# Nanobody edits at a tryptophan loop of a polyhydroxyalkanoic acid system protein

A tryptophan, followed in its loop by a tyrosine and a leucine, was the most distinctive residue of this site. A short helix came next, and a nearby stretch of chain added a leucine, a histidine and a glutamine. The target was a polyhydroxyalkanoic acid system family protein from Hyphomicrobiales, possibly just one domain of it, and the binder was a nanobody.

Target sequence: MAQPIVVTVSHSLGAAEAQRRIARGLEKGKTELSAVFSAFEADWKANHADLRLVALHQQVTAGLDVFDDVVRVEVSLPWYLSALQDKIAGVLKRQSEKALQIGQG

Starting nanobody: QVQLVESGGGLVQAGDSLRLSCAASGRSFSLYFLGWFRQAPGKERERVASIISLLDLTDYADSVKGRFTISRDNAKRTLYLQMNTLKPEDTAVYYCAAHSSSENDYWGQGTQVTVSS

Computed backbone of the complex, before any changes:
Amino acid sequence: MAQPIVVTVSHSLGAAEAQRRIARGLEKGKTELSAVFSAFEADWKANHADLRLVALHQQVTAGLDVFDDVVRVEVSLPWYLSALQDKIAGVLKRQSEKALQIGQG
Amino acid sequence: QVQLVESGGGLVQAGDSLRLSCAASGRSFSLYFLGWFRQAPGKERERVASIISLLDLTDYADSVKGRFTISRDNAKRTLYLQMNTLKPEDTAVYYCAAHSSSENDYWGQGTQVTVSS
Repeated sequence: MAQPIVVTVSHSLGAAEAQRRIARGLEKGKTELSAVFSAFEADWKANHADLRLVALHQQVTAGLDVFDDVVRVEVSLPWYLSALQDKIAGVLKRQSEKALQIGQG
Repeated sequence: QVQLVESGGGLVQAGDSLRLSCAASGRSFSLYFLGWFRQAPGKERERVASIISLLDLTDYADSVKGRFTISRDNAKRTLYLQMNTLKPEDTAVYYCAAHSSSENDYWGQGTQVTVSS
């Protein structure tokens, strides 16, 4: 039974601009992350993206929602990756901040 | 194929300590993803502790934090659960689990832990 991890990043860009930046960041992340992750996919529907990445040869799934003033990422981990939850949350927060061009990570 | 065999369960009094062991045997593979689960009668199986050996990272259920410690001896291919300050609520069958990179979970047969007041 996985317990969700929630990461939030505040911004003042409005949903449309924030979504453009997040989507661009996900494309850049696919390229940069290929040396570390064996897969990274995003499937957008409106302001929501279903994310799938593979770490340590194991699937990690997440949901990403873009709102006018916040980006929210919810991650579900299988039991055997629960010890990675803080690391995953940190990476997702830093990558989201970088994509939104806030915090300068 | 991997076989996991738990041992070390038993009947103890509240406040006692107990150490569970899980020996892995069978085909050679890396034991990178390991954990302990428990199931009390009438309840769903719950995660107690997990370890990602390659990264030396551990995680615990809130109900056992500070009382239980998961550890591994790679040379002996053995996983441990040190259970201190046991409570009647810890009464359950305890299961060792391993996840392989081939997408399979492996489970032991379980060992009973009973904590009386």

All structures were computed, so every effect on binding is a prediction rather than a measurement. Numbering runs sequentially along each chain and follows no antibody scheme. Edits always refer to the binder, and each variant was built on and compared with the incumbent, the best design up to that point.

In the starting model, the binder's framework Phe37 and CDR3 residues Ala97, His99 and Asp105 surrounded target Trp79. Phe33 in CDR1 lay against target Leu56, Gln58, Tyr80 and Leu81, while CDR2 covered the helix from Ser82 to Lys87.

1. With F33Y/S50L/H99L/D105I, the modelled interface deteriorated sharply. The variant could not be placed reliably, so only the old contacts offered clues. Ser50 in CDR2 had hydrogen-bonded to target Ser82, His99 to target Gln58 and Asp105 to target Trp79. Leucine and isoleucine side chains cannot make such bonds, and losing them together probably hurt, although the added hydroxyl at 33 could also have contributed.

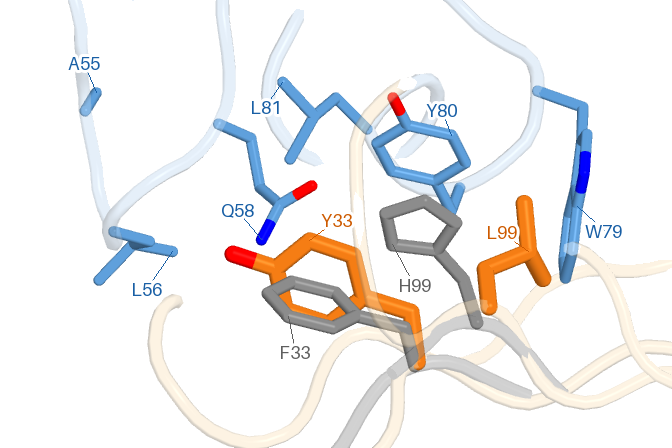
F33Y and H99L laid onto the earlier design's pose near target Gln58, Trp79 and Tyr80, with old side chains in gray, new ones in orange and target residues in blue. In every panel, a dashed line is a polar contact in that particular model; the description keeps to bonds found in a majority of the models.

2. I52V/L55V/S101N left the modelled interface essentially unchanged, and the incumbent stayed. In CDR2, Ile52 had packed against target Leu81, Ala83 and Leu84, whereas the shorter valine only brushed that area. Position 55 remained marginal, and in CDR3 Asn101 grazed target Gln58 as serine had. The contacts did not explain why looser packing at 52 carried no evident cost.

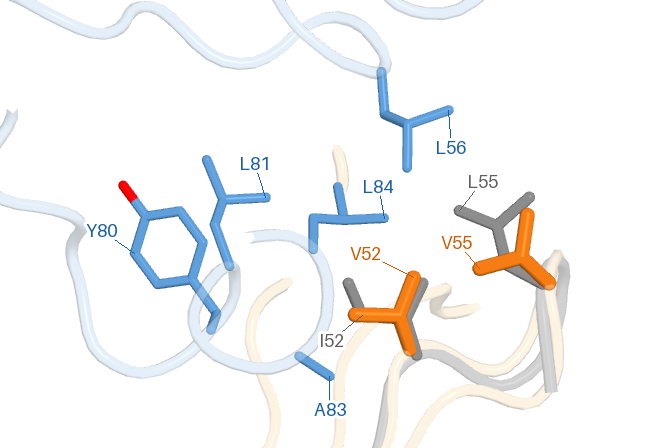
I52V and L55V beside target Leu56, Leu81, Ala83 and Leu84.

3. F33W/H99F made the modelled interface deteriorate badly, and no dependable pose emerged. Both original side chains had pressed on target Tyr80, so enlarging them together may have overfilled a shared space. Phenylalanine at 99 also lacked the ring nitrogens that had let histidine bond to target Gln58.

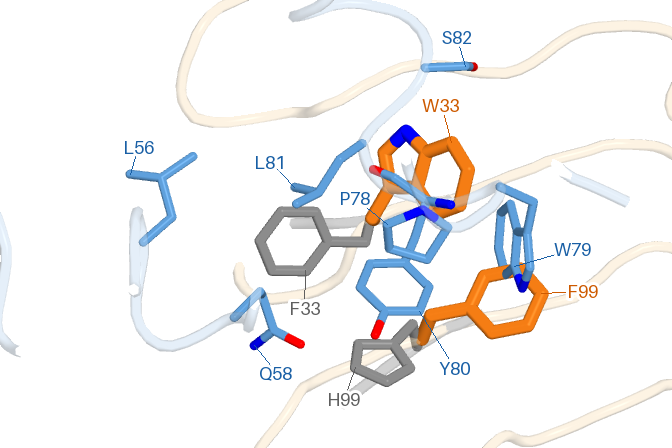
F33W and H99F laid onto the earlier design's pose, with target Gln58, Trp79, Tyr80 and Leu81.

4. The pair F33R/I52L caused the modelled interface to deteriorate. The binding mode became uncertain. Arginine put a long, charged side chain where phenylalanine had met the largely nonpolar target Leu56, Tyr80 and Leu81, and leucine shifted the branch point of the side chain facing the helix. The charge seemed the likelier problem, but the edits were not separated.

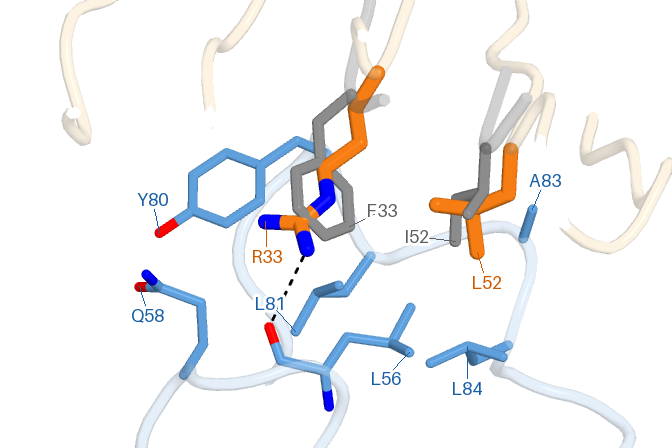
F33R and I52L near target Leu56, Tyr80, Leu81 and Leu84.

5. For T58L/A98I, the modelled interface deteriorated. Binder Thr58 in CDR2 had only skimmed target Ala83, and Ala98 in CDR3 had only skimmed target Trp79. With no trustworthy pose for the variant, the contacts gave no explanation, though extra bulk at the base of CDR3 might have disturbed that loop.

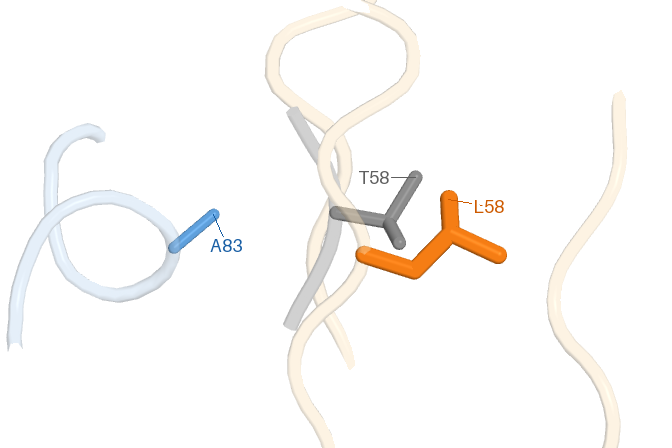
T58L next to target Ala83.

6. After L57E/S101Y/D105T, the modelled interface was about level with the incumbent's, which was retained. Binder Leu57 in CDR2 had packed on target Lys87, and glutamate made only glancing contact there despite its complementary charge. Thr105 gave up aspartate's hydrogen bond and packing with target Trp79. Tyr101, however, settled against target His57 and made a backbone hydrogen bond to target Gln58, so gains and losses may have cancelled.

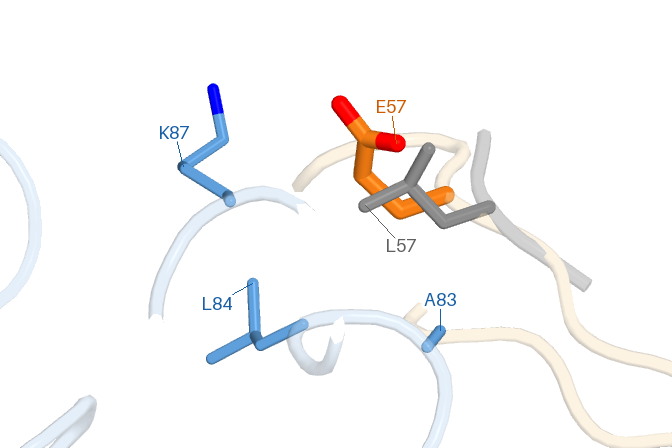
L57E beside target Ala83, Leu84 and Lys87.

7. With S30G/Y32I/L55Y/S101E, the modelled interface improved, and this variant became the incumbent. Leu55 had scarcely reached target Leu56 and Leu84, but the larger tyrosine packed properly on Leu56. A broad ring suits a leucine surface, making this the most plausible source of the gain, though it was not isolated. CDR1 positions 30 and 32 had no stable target contact before or after, and Glu101 only brushed target His57 and Gln58. Binder Asp105 lost its packing on Trp79.

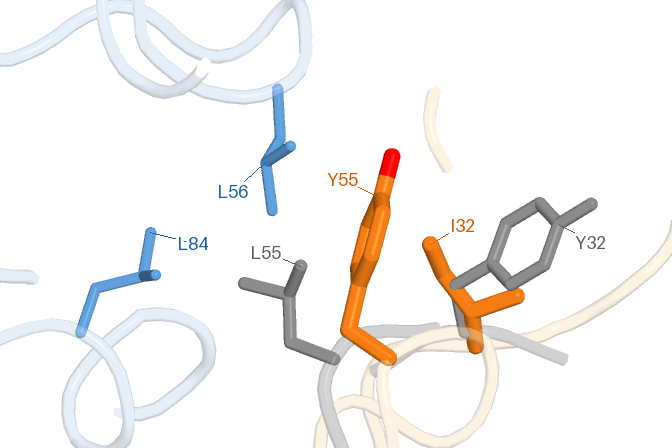
L55Y and Y32I, shown with target Leu56 and Leu84.

8. F33Y/L34F/H99Y led the modelled interface to deteriorate severely. No reliable pose was found. Like variant 3, this enlarged both residues lying on target Tyr80, and it also added bulk at CDR1 Leu34, which had hardly touched target Trp79. Tyrosine can hydrogen-bond, but its hydroxyl would sit well beyond histidine's nitrogens, so crowding and misplaced polar groups were both plausible.

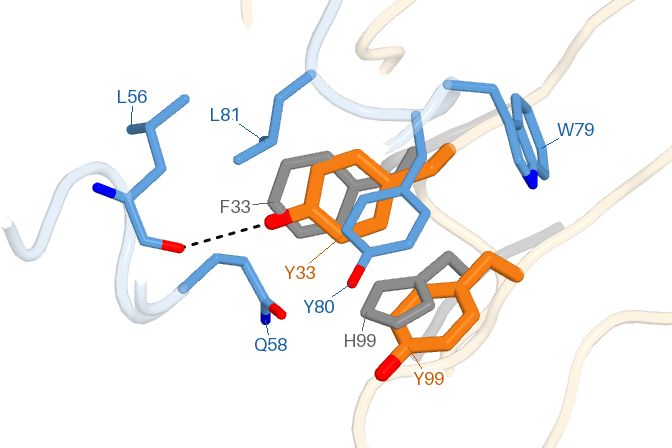
F33Y and H99Y near target Gln58, Trp79 and Tyr80.

9. Under F33I/H99R/E103G, the modelled interface deteriorated. Ile33 packed on target Trp79 and Tyr80 but gave up phenylalanine's contacts with Leu56, Gln58 and Leu81. Arg99 kept the hydrogen bond to target Gln58 and packed on Gln58 and Tyr80, but no longer on Trp79, which also lost its bond to binder Asp105. Glycine at 103 in CDR3 shed most of glutamate's light contacts. Binder Glu101 gained packing on target His57 and a backbone bond to Gln58, apparently too little to compensate.

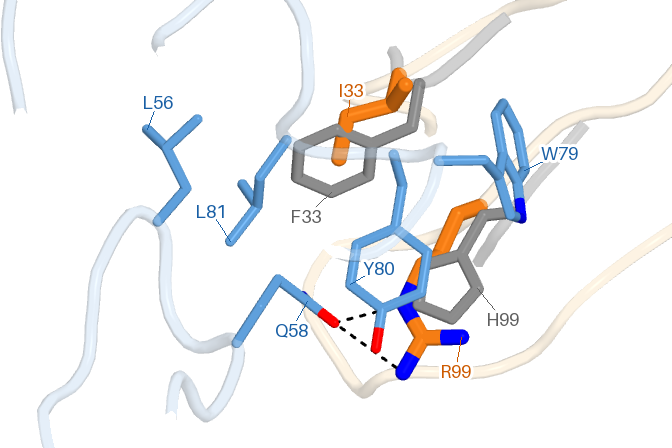
F33I and H99R with target Leu56, Gln58, Trp79 and Tyr80.

10. The modelled interface deteriorated steeply with F33L/S50L, leaving no credible pose. Leucine at 33 replaced a flat ring with a branched chain. At 50, as in variant 1, it removed the hydroxyl that bonded to target Ser82 and added bulk. The repeat cast suspicion on S50L, although position 33 had changed both times too.

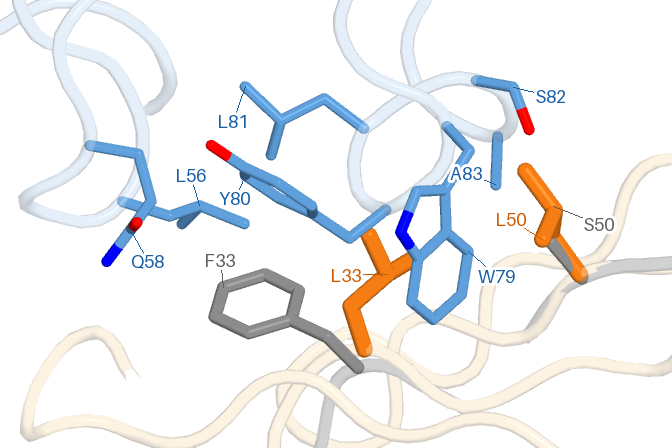
F33L and S50L laid onto the earlier design's pose, near target Trp79, Tyr80, Leu81 and Ser82.

11. F33S/L54V/H99R improved the modelled interface and became the incumbent. Ser33 surrendered the ring's broad contacts, but packed on target Trp79 and Tyr80 and hydrogen-bonded to the Tyr80 backbone. Arg99 bonded to both target Gln58 and Tyr80, and packed on them and on Trp79. In CDR2, Val54 reached target Leu56, where leucine had made no steady contact. Binder Ile32, Ser50 and Ile52 gained packing on target Gln58, Trp79 and Leu81 respectively, while Asp105 lost its bond to Trp79. Comparison with variant 9 suggested that arginine fitted better beside a small residue at 33, though the two variants also differed at 54 and 103.

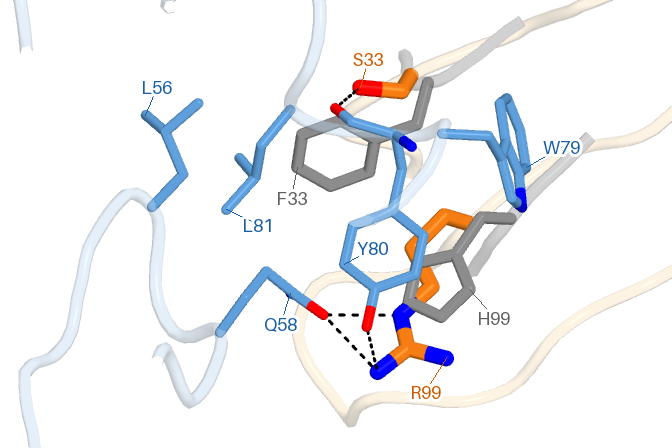
F33S and H99R among target Gln58, Trp79, Tyr80 and Leu81.

12. On introducing L34F/S50G/L57G/D105G, the modelled interface deteriorated greatly. Gly50 lost serine's bond to target Ser82 and its packing on Trp79, and Gly57 lost leucine's packing on target Ala83 and Lys87. Gly105 had no stable contact, and Phe34 touched Trp79 no more firmly than leucine had. Binder Ser33, Arg99 and Glu103 also lost contacts, and a new bond from framework Arg47 to target Ser82 did not make up the difference. The glycines probably both stripped away surface and loosened the loops.

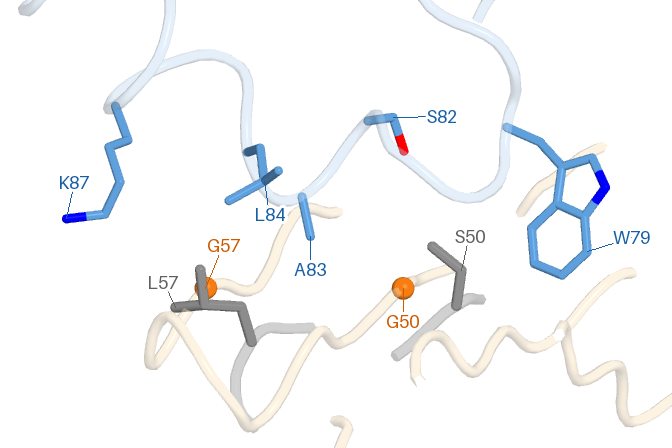
L57G and S50G facing target Trp79, Ser82, Ala83 and Lys87.

13. S33F/R99H/E101D/E103G saw the modelled interface deteriorate. Phe33 and His99 recovered their original contacts, but the bonds to target Tyr80 disappeared. The shorter Asp101 lost glutamate's packing on target His57 and its backbone bond to Gln58, and Gly103 lost glutamate's bond to the backbone of target Gln59. Binder Ile32, Ser50 and Tyr55 also shed packing. This fitted a preference for the serine and arginine pair, but the edits at 101 and 103 could have shared the blame.

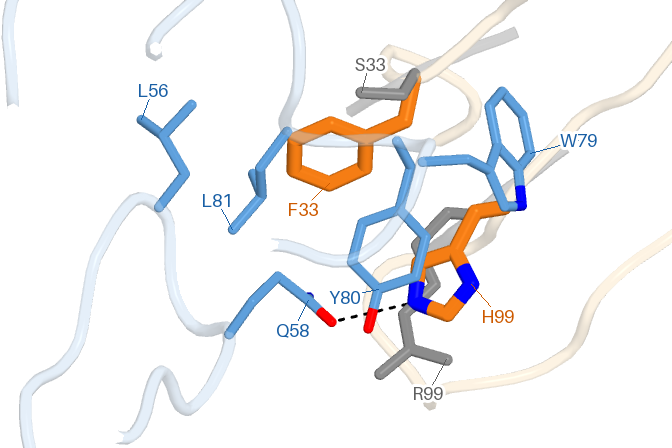
S33F and R99H with target Leu56, Gln58, Trp79 and Tyr80.

14. With S53L/E103S, the modelled interface improved, and both edits were carried forward. Position 53 in CDR2 made no steady target contact as either residue. At 103, serine exchanged glutamate's bond to the target Gln59 backbone for one to Gln58, which binder Arg99 still bonded to but no longer packed against. A short hydroxyl side chain may have suited that glutamine's amide, although an indirect effect of Leu53 could not be excluded.

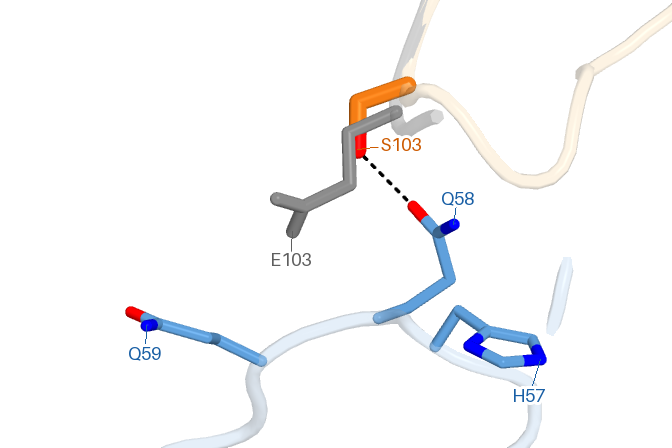
E103S near target His57, Gln58 and Gln59.

15. S33A/D105L made no appreciable difference to the modelled interface, so the incumbent stood. Ala33 kept packing on target Tyr80 but lost the backbone bond and the packing on Trp79. Leu105 packed on Trp79, which aspartate had by then only grazed. Either the changes offset each other, or smallness at 33 mattered more than the hydroxyl.

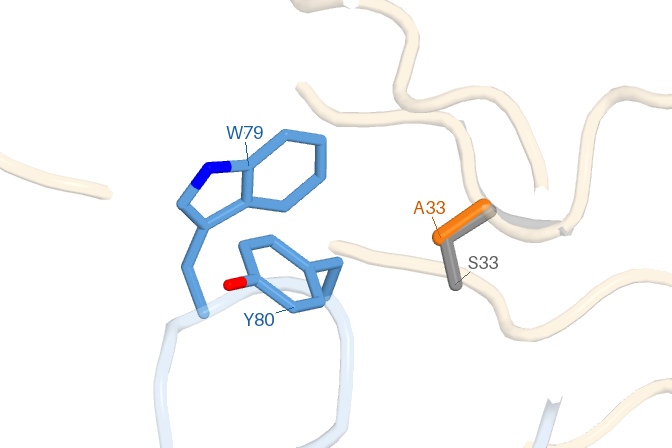
S33A beside target Trp79 and Tyr80.

16. With S33G/L34F/E101D/D105E, the modelled interface deteriorated by a wide margin. Gly33 lost its hold on target Tyr80 and, like Phe34, merely brushed Trp79. Asp101 kept the backbone bond to target Gln58 but lost the packing on His57. The longer Glu105 bonded to and packed on Trp79, yet binder Ser50 stopped packing there, and both Arg99 and Ser103 lost their bonds to Gln58. Glycine may have been too little at 33, and Phe34, whose side chain normally points into the nanobody's core, may have displaced the loops.

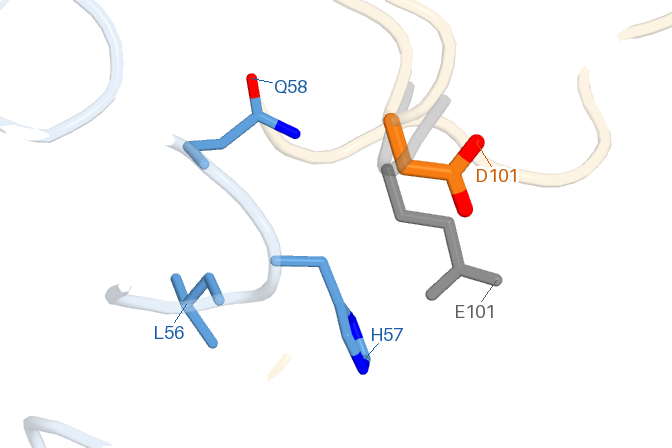
E101D near target Leu56, His57 and Gln58.

Variant 14 was the best design overall. It carried S30G/Y32I/F33S/S53L/L54V/L55Y/H99R/S101E/E103S, and its modelled interface was greatly improved over the start and predicted with confidence.

Final nanobody: QVQLVESGGGLVQAGDSLRLSCAASGRSFGLISLGWFRQAPGKERERVASIILVYDLTDYADSVKGRFTISRDNAKRTLYLQMNTLKPEDTAVYYCAARSESSNDYWGQGTQVTVSS

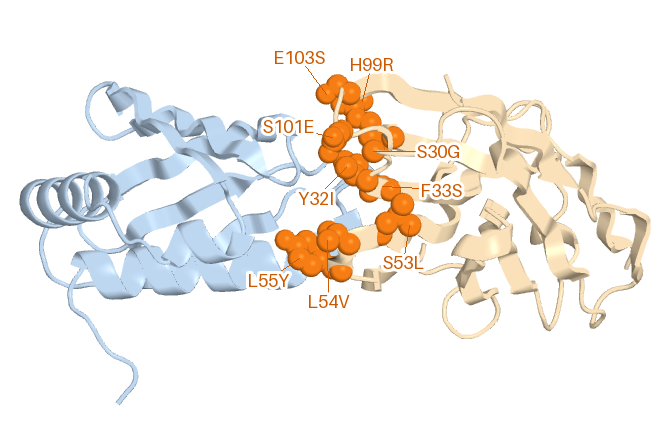
The whole final complex, with the target in pale blue, the binder in pale orange and side chains that differ from the start as orange spheres.

The predictions favored a binder that enclosed target Trp79 and Tyr80 while offering hydrogen bonds to target Gln58. At the centre, that meant a small side chain at 33, serine or perhaps alanine, beside a long hydrogen-bond donor, arginine, at 99. Binder Phe37, Ser50 and Ala97 completed the tryptophan's surroundings, whereas position 105 did not need to bond to it. Target Gln58 was served by Arg99, Ser103, the backbones of Ser100 and Glu101, and packing from Ile32, with Glu101 also resting on target His57. Along CDR2, the models favored polar Ser50 and Asp59 for target Ser82, aliphatic Ile52 for target Leu81, Ala83 and Leu84, and aromatic Tyr55 for target Leu56 and Leu84.

The predictions disfavored enlarging the rings at 33 and 99 together, replacing Ser50, putting phenylalanine at 34, shortening Glu101 to aspartate, and placing glycine at contact positions such as 33, 57 and 103. These edits always came with others, so each warning remained an inference.